# Nanobody substitutions against an LEA-2 domain protein

The target is Late embryogenesis abundant protein LEA-2 subgroup domain-containing protein.

Target sequence: MAAIPVNIVVDRHANFDVTFFITNKDGTPLNMVGYTGEAHFKKSYSATASVQVPLVFVNRTSGEIGISMTGAETGVLDRRRYVYDILLESPQGYKTRVIEGIVEVNPGVSS

Starting nanobody, numbered sequentially along the chain: EVQLVESGGRLVRTGGSLRLSCAASGDTFRIYQMGWFRQAPGKEREVVAEIYIYSGRTWHADFVKGRFTISRDNAKNTVYLQMNSLKPEDTAVYYCAALIGGSGPNYYRHWGQGTQVTVSS

Structure prediction before any mutation:
């Protein structure tokens, strides 16, 4: 399954929380019991450095995952844009990129 | 570093109740999710319940839904597993685990030593 393109907006220094519902090809919820996963922000696809962001399994049986960052964590985002994706790994070791897109960072005036 | 210590495991009769506790110490402000797992002899460790610390939202595996409840106290450093209507198949070592922000992939790296729960017929 190809990754679903989703752009997100992060307000720097504020808490950030977003959730996604992951489905199988037939539209049924992906059962993520036993899965692991990663979410990363990078300055570009070719960058070697990444910001690993917390990925949470909000409801494993309904396919609900999320990215959750504290204001301290969003505060380290010093660029206006990042690329990001979410990569899941099944209990059998199969890796699937389920979400990809652009992160737009609003820098704010308070911190 | 985060340290996790489980307690509360003991022998209990079928149909009985038990509450497990998991005390977290160290860099606990970085914990964003905690979970209870169990492992019976000869079986794979399996997830029982999880709590998302930021919102308090919880998830429970189908085999314990309606019987077990994960929660946390107001102090935010302790997570509980309330276990009701216990069955012999619930016999296992129960482990507490934590996910820490900024420290690698979403898989549990921080584990307690486990607490034994035994359910007799």

All structures and binding effects here are computed rather than measured, and they may be mistaken.

## Across the CDR loops

Q: What happens when the binder takes Tyr52 to Phe in CDR2 and Asn106 to Tyr in CDR3?

A: The candidate scores below the starting design, which remains the reference, meaning the best design so far. The substitutions remove a hydroxyl and add a bulky ring, but neither design is placed reliably on the target, so contacts cannot explain the result.

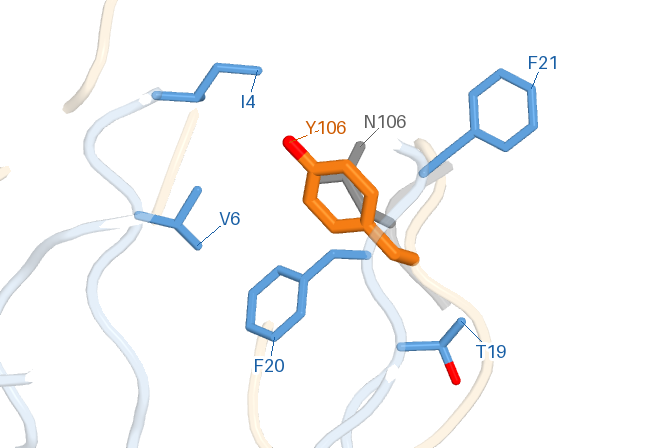
Asn106 to Tyr, with the old binder overlaid on the new pose, the old side chain gray, the new orange, and target Ile4, Val6, Thr19, Phe20 and Phe21 blue. Each close-up shows one of several predicted models, with close polar atoms joined by dashes; the text goes by what most predictions agree on, which may be fewer bonds.

Q: How does binder Asn106 to Ala fare on its own?

A: Predicted affinity falls. A methyl group replaces the polar amide side chain, and the binding position stays uncertain.

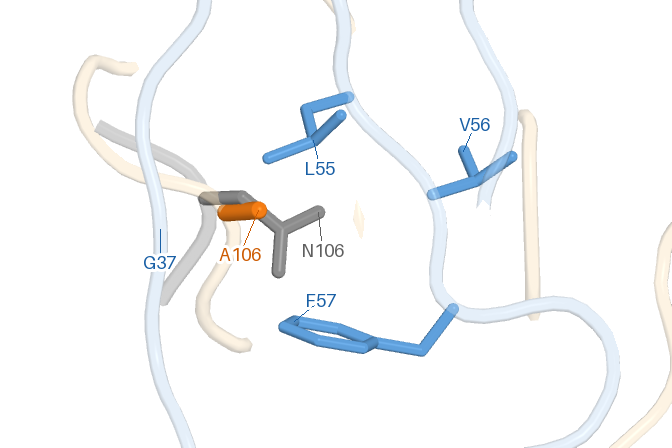
Asn106 to Ala beside target Gly37, Leu55, Val56 and Phe57.

Q: What about Tyr32 to Trp with Gln33 to Met in the binder's CDR1?

A: This pair comes out behind in the prediction. The loop becomes more hydrophobic, but with no dependable model of the complex, the cause is unclear.

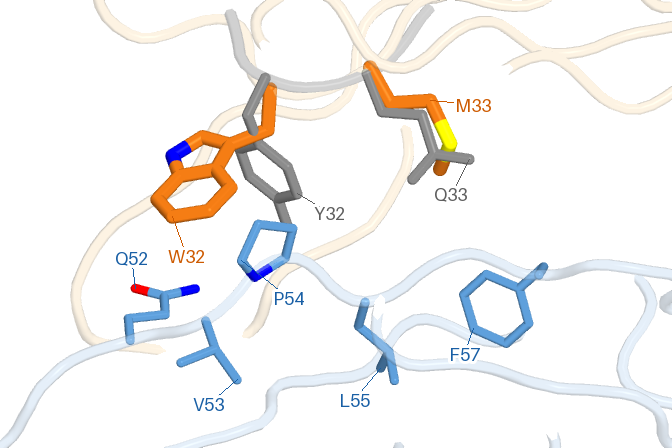
Tyr32 to Trp and Gln33 to Met, overlaid near target Gln52, Val53, Pro54, Leu55 and Phe57.

Q: What comes of binder Trp59 to Ser in CDR2 with Gly102 to Tyr in CDR3?

A: The combination is predicted to diminish binding. One loop loses an aromatic side chain and another gains one. The placement remains unresolved, and the two effects cannot be separated.

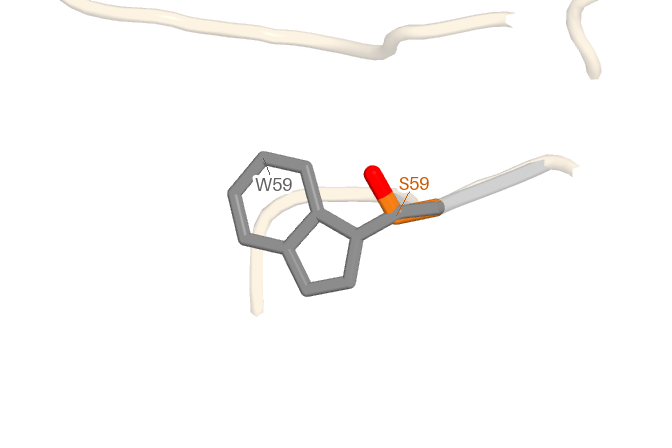
Trp59 to Ser in overlay, with no target residue close enough to draw.

Q: How does the binder respond to Pro105 to Gln in CDR3?

A: It scores below the reference. Losing proline's ring may loosen the loop, although there is no reliable complex in which to check this.

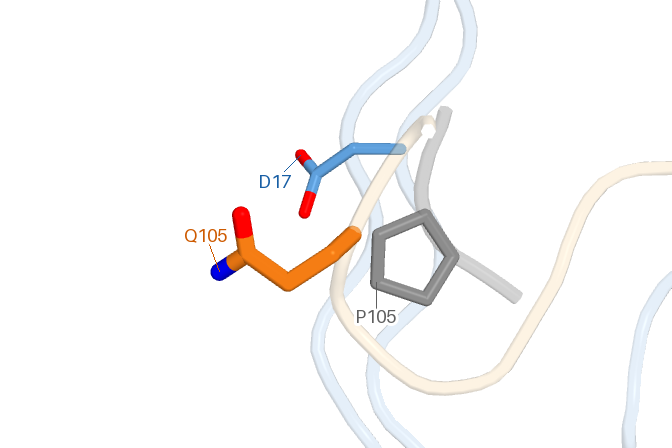
Pro105 to Gln, overlaid near target Asp17.

## Along CDR3

Q: What is the effect of binder Gly104 to Leu?

A: Predicted affinity drops, and the start is still the reference. Leucine adds bulk and restricts the backbone, but the docking is too uncertain to show whether either matters.

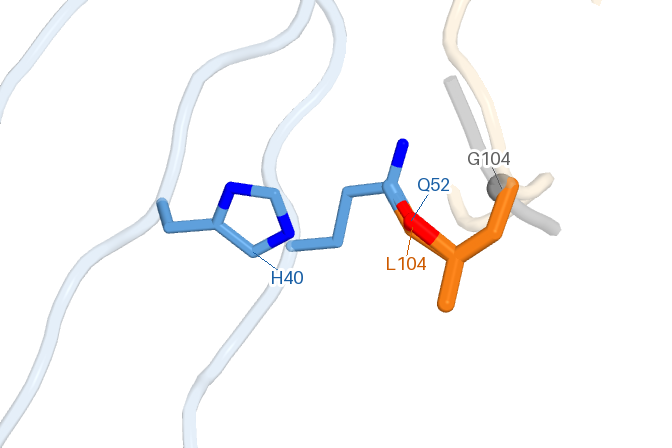
Gly104 to Leu near target His40 and Gln52.

Q: What does binder Asn106 to Gly do?

A: It scores far above the start and becomes the reference. The nanobody now has a well-defined position on the target, yet Gly106 makes no consistent contact there. The benefit may be indirect, with glycine letting this version of CDR3 take a shape that Asn and Ala disfavor.

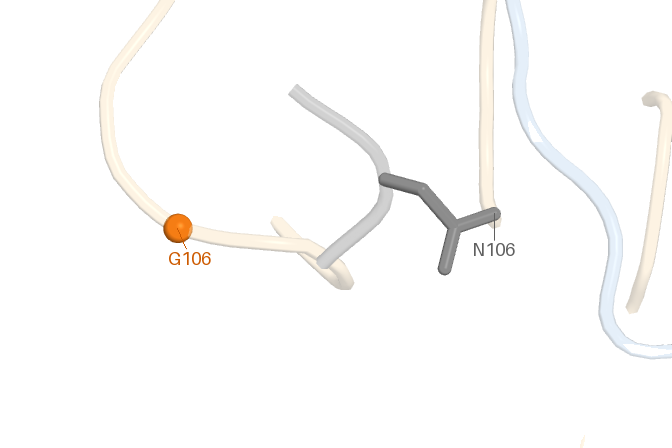
Asn106 to Gly in overlay, with no target residue within drawing range.

Q: With Gly106 carried forward, how does binder Tyr107 to Arg fare?

A: The modelled interface deteriorates sharply. Tyr107 rests against target Thr36, Leu55 and Phe57 and hydrogen-bonds to the backbone of the latter two. With arginine, the whole placement becomes uncertain. A ring tipped with a hydroxyl appears to suit this partly hydrophobic patch better than arginine does.

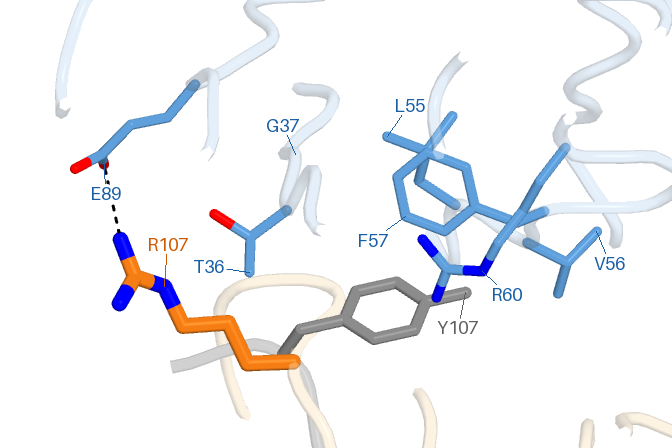
Tyr107 to Arg among target residues including Thr36, Leu55, Phe57, Arg60 and Glu89.

Q: What follows from binder Gly101 to Arg together with Tyr107 to Lys?

A: Predicted affinity rises, and both substitutions enter the reference. Gly101 only grazes target Pro54 and Glu73. Arg101 lies against Pro54 and Thr70, hydrogen-bonds to the Ser68 backbone and forms a salt bridge with Glu73. Lys107 keeps the contact with target Thr36 but gives up those with Leu55 and Phe57.

Elsewhere, binder Tyr32 leaves target Ser68 and Glu73 for Leu55 and Val56, taking up a hydrogen bond to the Leu55 backbone, while binder Tyr52 loses touch with target Val58. The new Arg101 and Tyr32 interactions may outweigh the losses, but neither substitution is tested alone.

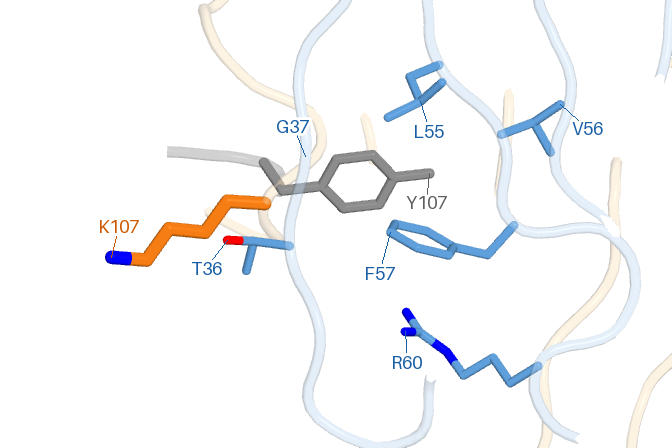
Tyr107 to Lys near target Thr36, Gly37, Leu55, Val56, Phe57 and Arg60.

Q: Where do binder Arg101 to Leu and Pro105 to Thr leave the design?

A: The candidate comes out far behind in the prediction and no longer docks reliably. Leucine cannot reproduce arginine's salt bridge to target Glu73 or its side-chain hydrogen bond to the Ser68 backbone. Threonine replaces a rigid ring that sits against target Glu38. Either change, or both, could be responsible.

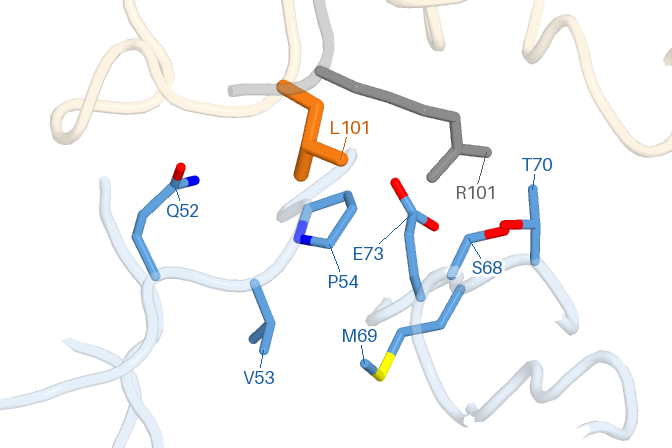
Arg101 to Leu among target residues including Pro54, Ser68, Thr70 and Glu73.

Q: How does binder Gly106 to Ala compare with the reference?

A: It is predicted to boost binding greatly and is carried forward. In the presence of Arg101 and Lys107, Gly106 already shares a backbone-to-backbone hydrogen bond with target Gly37. Alanine preserves that bond and adds contact with target Leu55, while binder Gln33 gains contact with target Phe57.

The same alanine scores below asparagine in the starting design, so its value depends on the residues at 101 and 107. One possibility is that its methyl fills space beside Leu55 vacated by the binder's Tyr107.

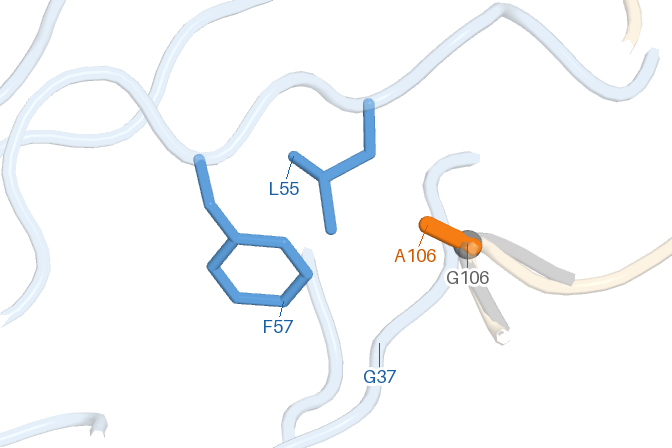
Gly106 to Ala beside target Gly37, Leu55 and Phe57.

## CDR1 and CDR2 around target Val56

Q: What happens with Tyr32 to Pro in the binder's CDR1?

A: Predicted affinity falls steeply. Tyr32 covers target Pro54, Leu55 and Val56 and hydrogen-bonds to the Leu55 backbone. Proline reaches only Val56, and binder Pro105 also parts from target Glu38. Proline is probably too short to span this stretch, and it has no hydrogen-bond donor.

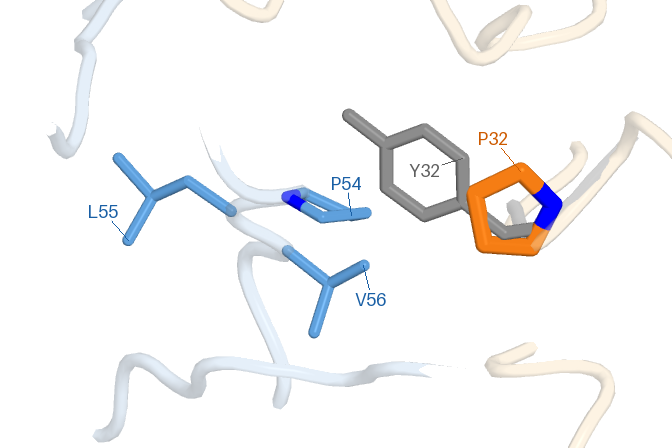
Tyr32 to Pro beside target Pro54, Leu55 and Val56.

Q: And binder Tyr32 to Phe?

A: This candidate scores far below the reference. The ring still meets target Pro54 and Val56, but both the packing and the hydrogen bond at Leu55 disappear, as does the packing of binder Gln33 against target Phe57. Since only a hydroxyl is removed, that group likely anchors CDR1 to the target strand.

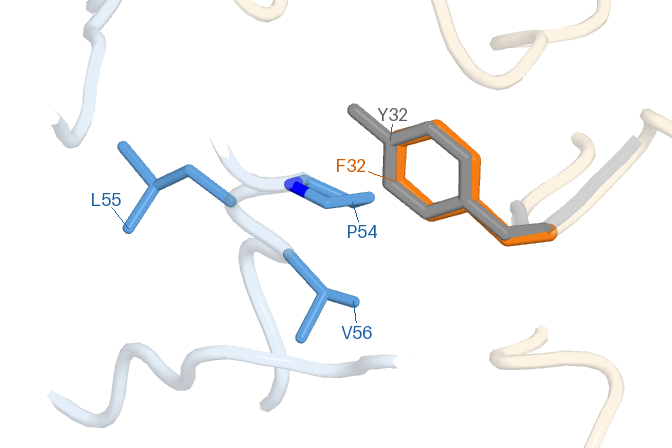
Tyr32 to Phe beside target Pro54, Leu55 and Val56.

Q: What does Tyr52 to Leu do in the binder's CDR2?

A: The prediction is about level, and the reference keeps Tyr52. Tyrosine hydrogen-bonds to target Asp17 and Ser68 and leans on Val56 and Ser68. Leucine forgoes those bonds and nestles against Val56 and Val58. Binder Tyr32 and Gln33 also lose packing with target Leu55 and Val56, respectively. Hydrophobic contact with the two valines may make up for the losses.

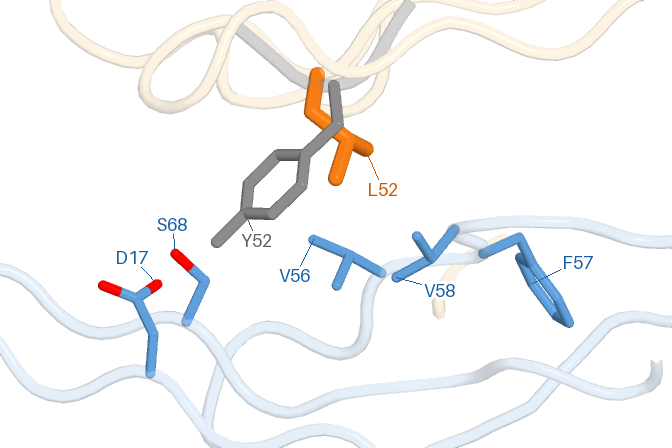
Tyr52 to Leu near target Asp17, Val56, Phe57, Val58 and Ser68.

Q: How do binder Gln33 to Ala and Tyr52 to Glu fare together?

A: The modelled interface deteriorates severely. Gln33 lies along target Val56 and Phe57 and hydrogen-bonds to the Phe57 backbone, whereas alanine holds no lasting contact. Glu52 still touches target Val56 but loses tyrosine's hydrogen bonds and brings a negative charge close to Asp17. Binder Tyr32 also loses its packing against target Leu55, and binder Arg101 its bond to the Ser68 backbone. Charge repulsion and the missing glutamine are both plausible causes.

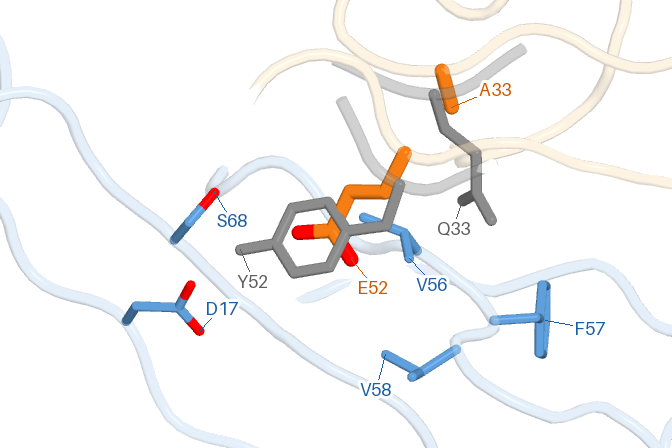
Tyr52 to Glu and Gln33 to Ala near target Asp17, Val56, Phe57, Val58 and Ser68.

Q: What is the result of binder Tyr32 to His?

A: It is predicted to diminish binding greatly. Histidine retains target Pro54 and Val56 but loses both interactions with Leu55. Binder Gln33 stops packing against target Phe57, and binder Tyr52 trades target Ser68 for Val58. Histidine can donate a hydrogen bond, but it seems to lack tyrosine's reach.

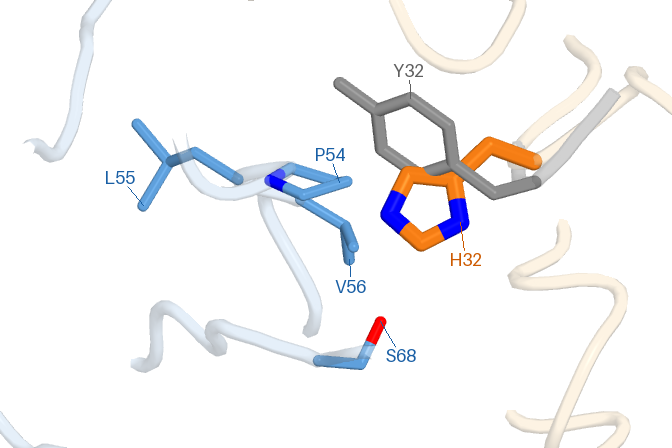
Tyr32 to His near target Pro54, Leu55, Val56 and Ser68.

## The whole interface

The best design overall scores far above the start and differs from it by Gly101 to Arg, Asn106 to Ala and Tyr107 to Lys. Its interface is predicted with confidence.

Final sequence: EVQLVESGGRLVRTGGSLRLSCAASGDTFRIYQMGWFRQAPGKEREVVAEIYIYSGRTWHADFVKGRFTISRDNAKNTVYLQMNSLKPEDTAVYYCAALIRGSGPAKYRHWGQGTQVTVSS

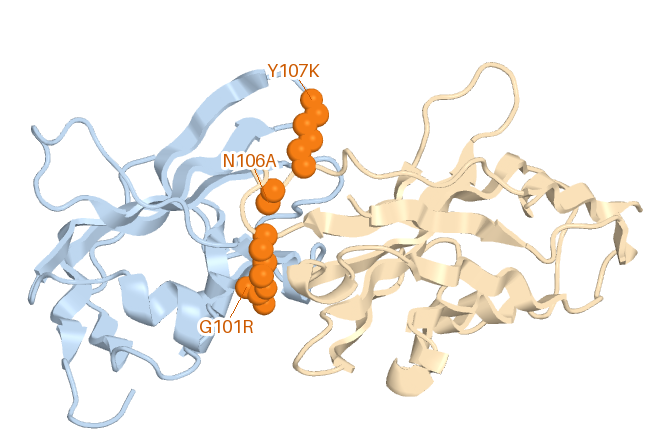
The final complex, with the target pale blue, the binder pale orange and the side chains that differ from the start as orange spheres.

The predictions favor a binder that covers the target strand around Leu55 to Phe57 and hydrogen-bonds to its backbone. Binder Tyr32 and Gln33 do both. The evidence is clearest at position 32, which appears to need tyrosine's length and hydroxyl.

In CDR2, position 52 accepts tyrosine or hydrophobic leucine against target Val56. Binder Glu50 and Arg57 form salt bridges with target Arg60 and Glu64, respectively, and binder Trp59 lies against target Val33 and Asn59 to Thr61, although none of these binder residues is tested alone.

In CDR3, the favored arrangement has a long, positive Arg101 reaching target Glu73, Pro105 against target Glu38, and a small Ala106 beside target Gly37 and Leu55. That alanine helps in the company of Arg101 and Lys107, so they are best kept as a set.

The predictions argue against Pro, Phe or His at binder position 32, Arg as a lone replacement for Tyr107, Leu101 paired with Thr105, and Ala33 paired with an acidic residue 52 next to target Asp17.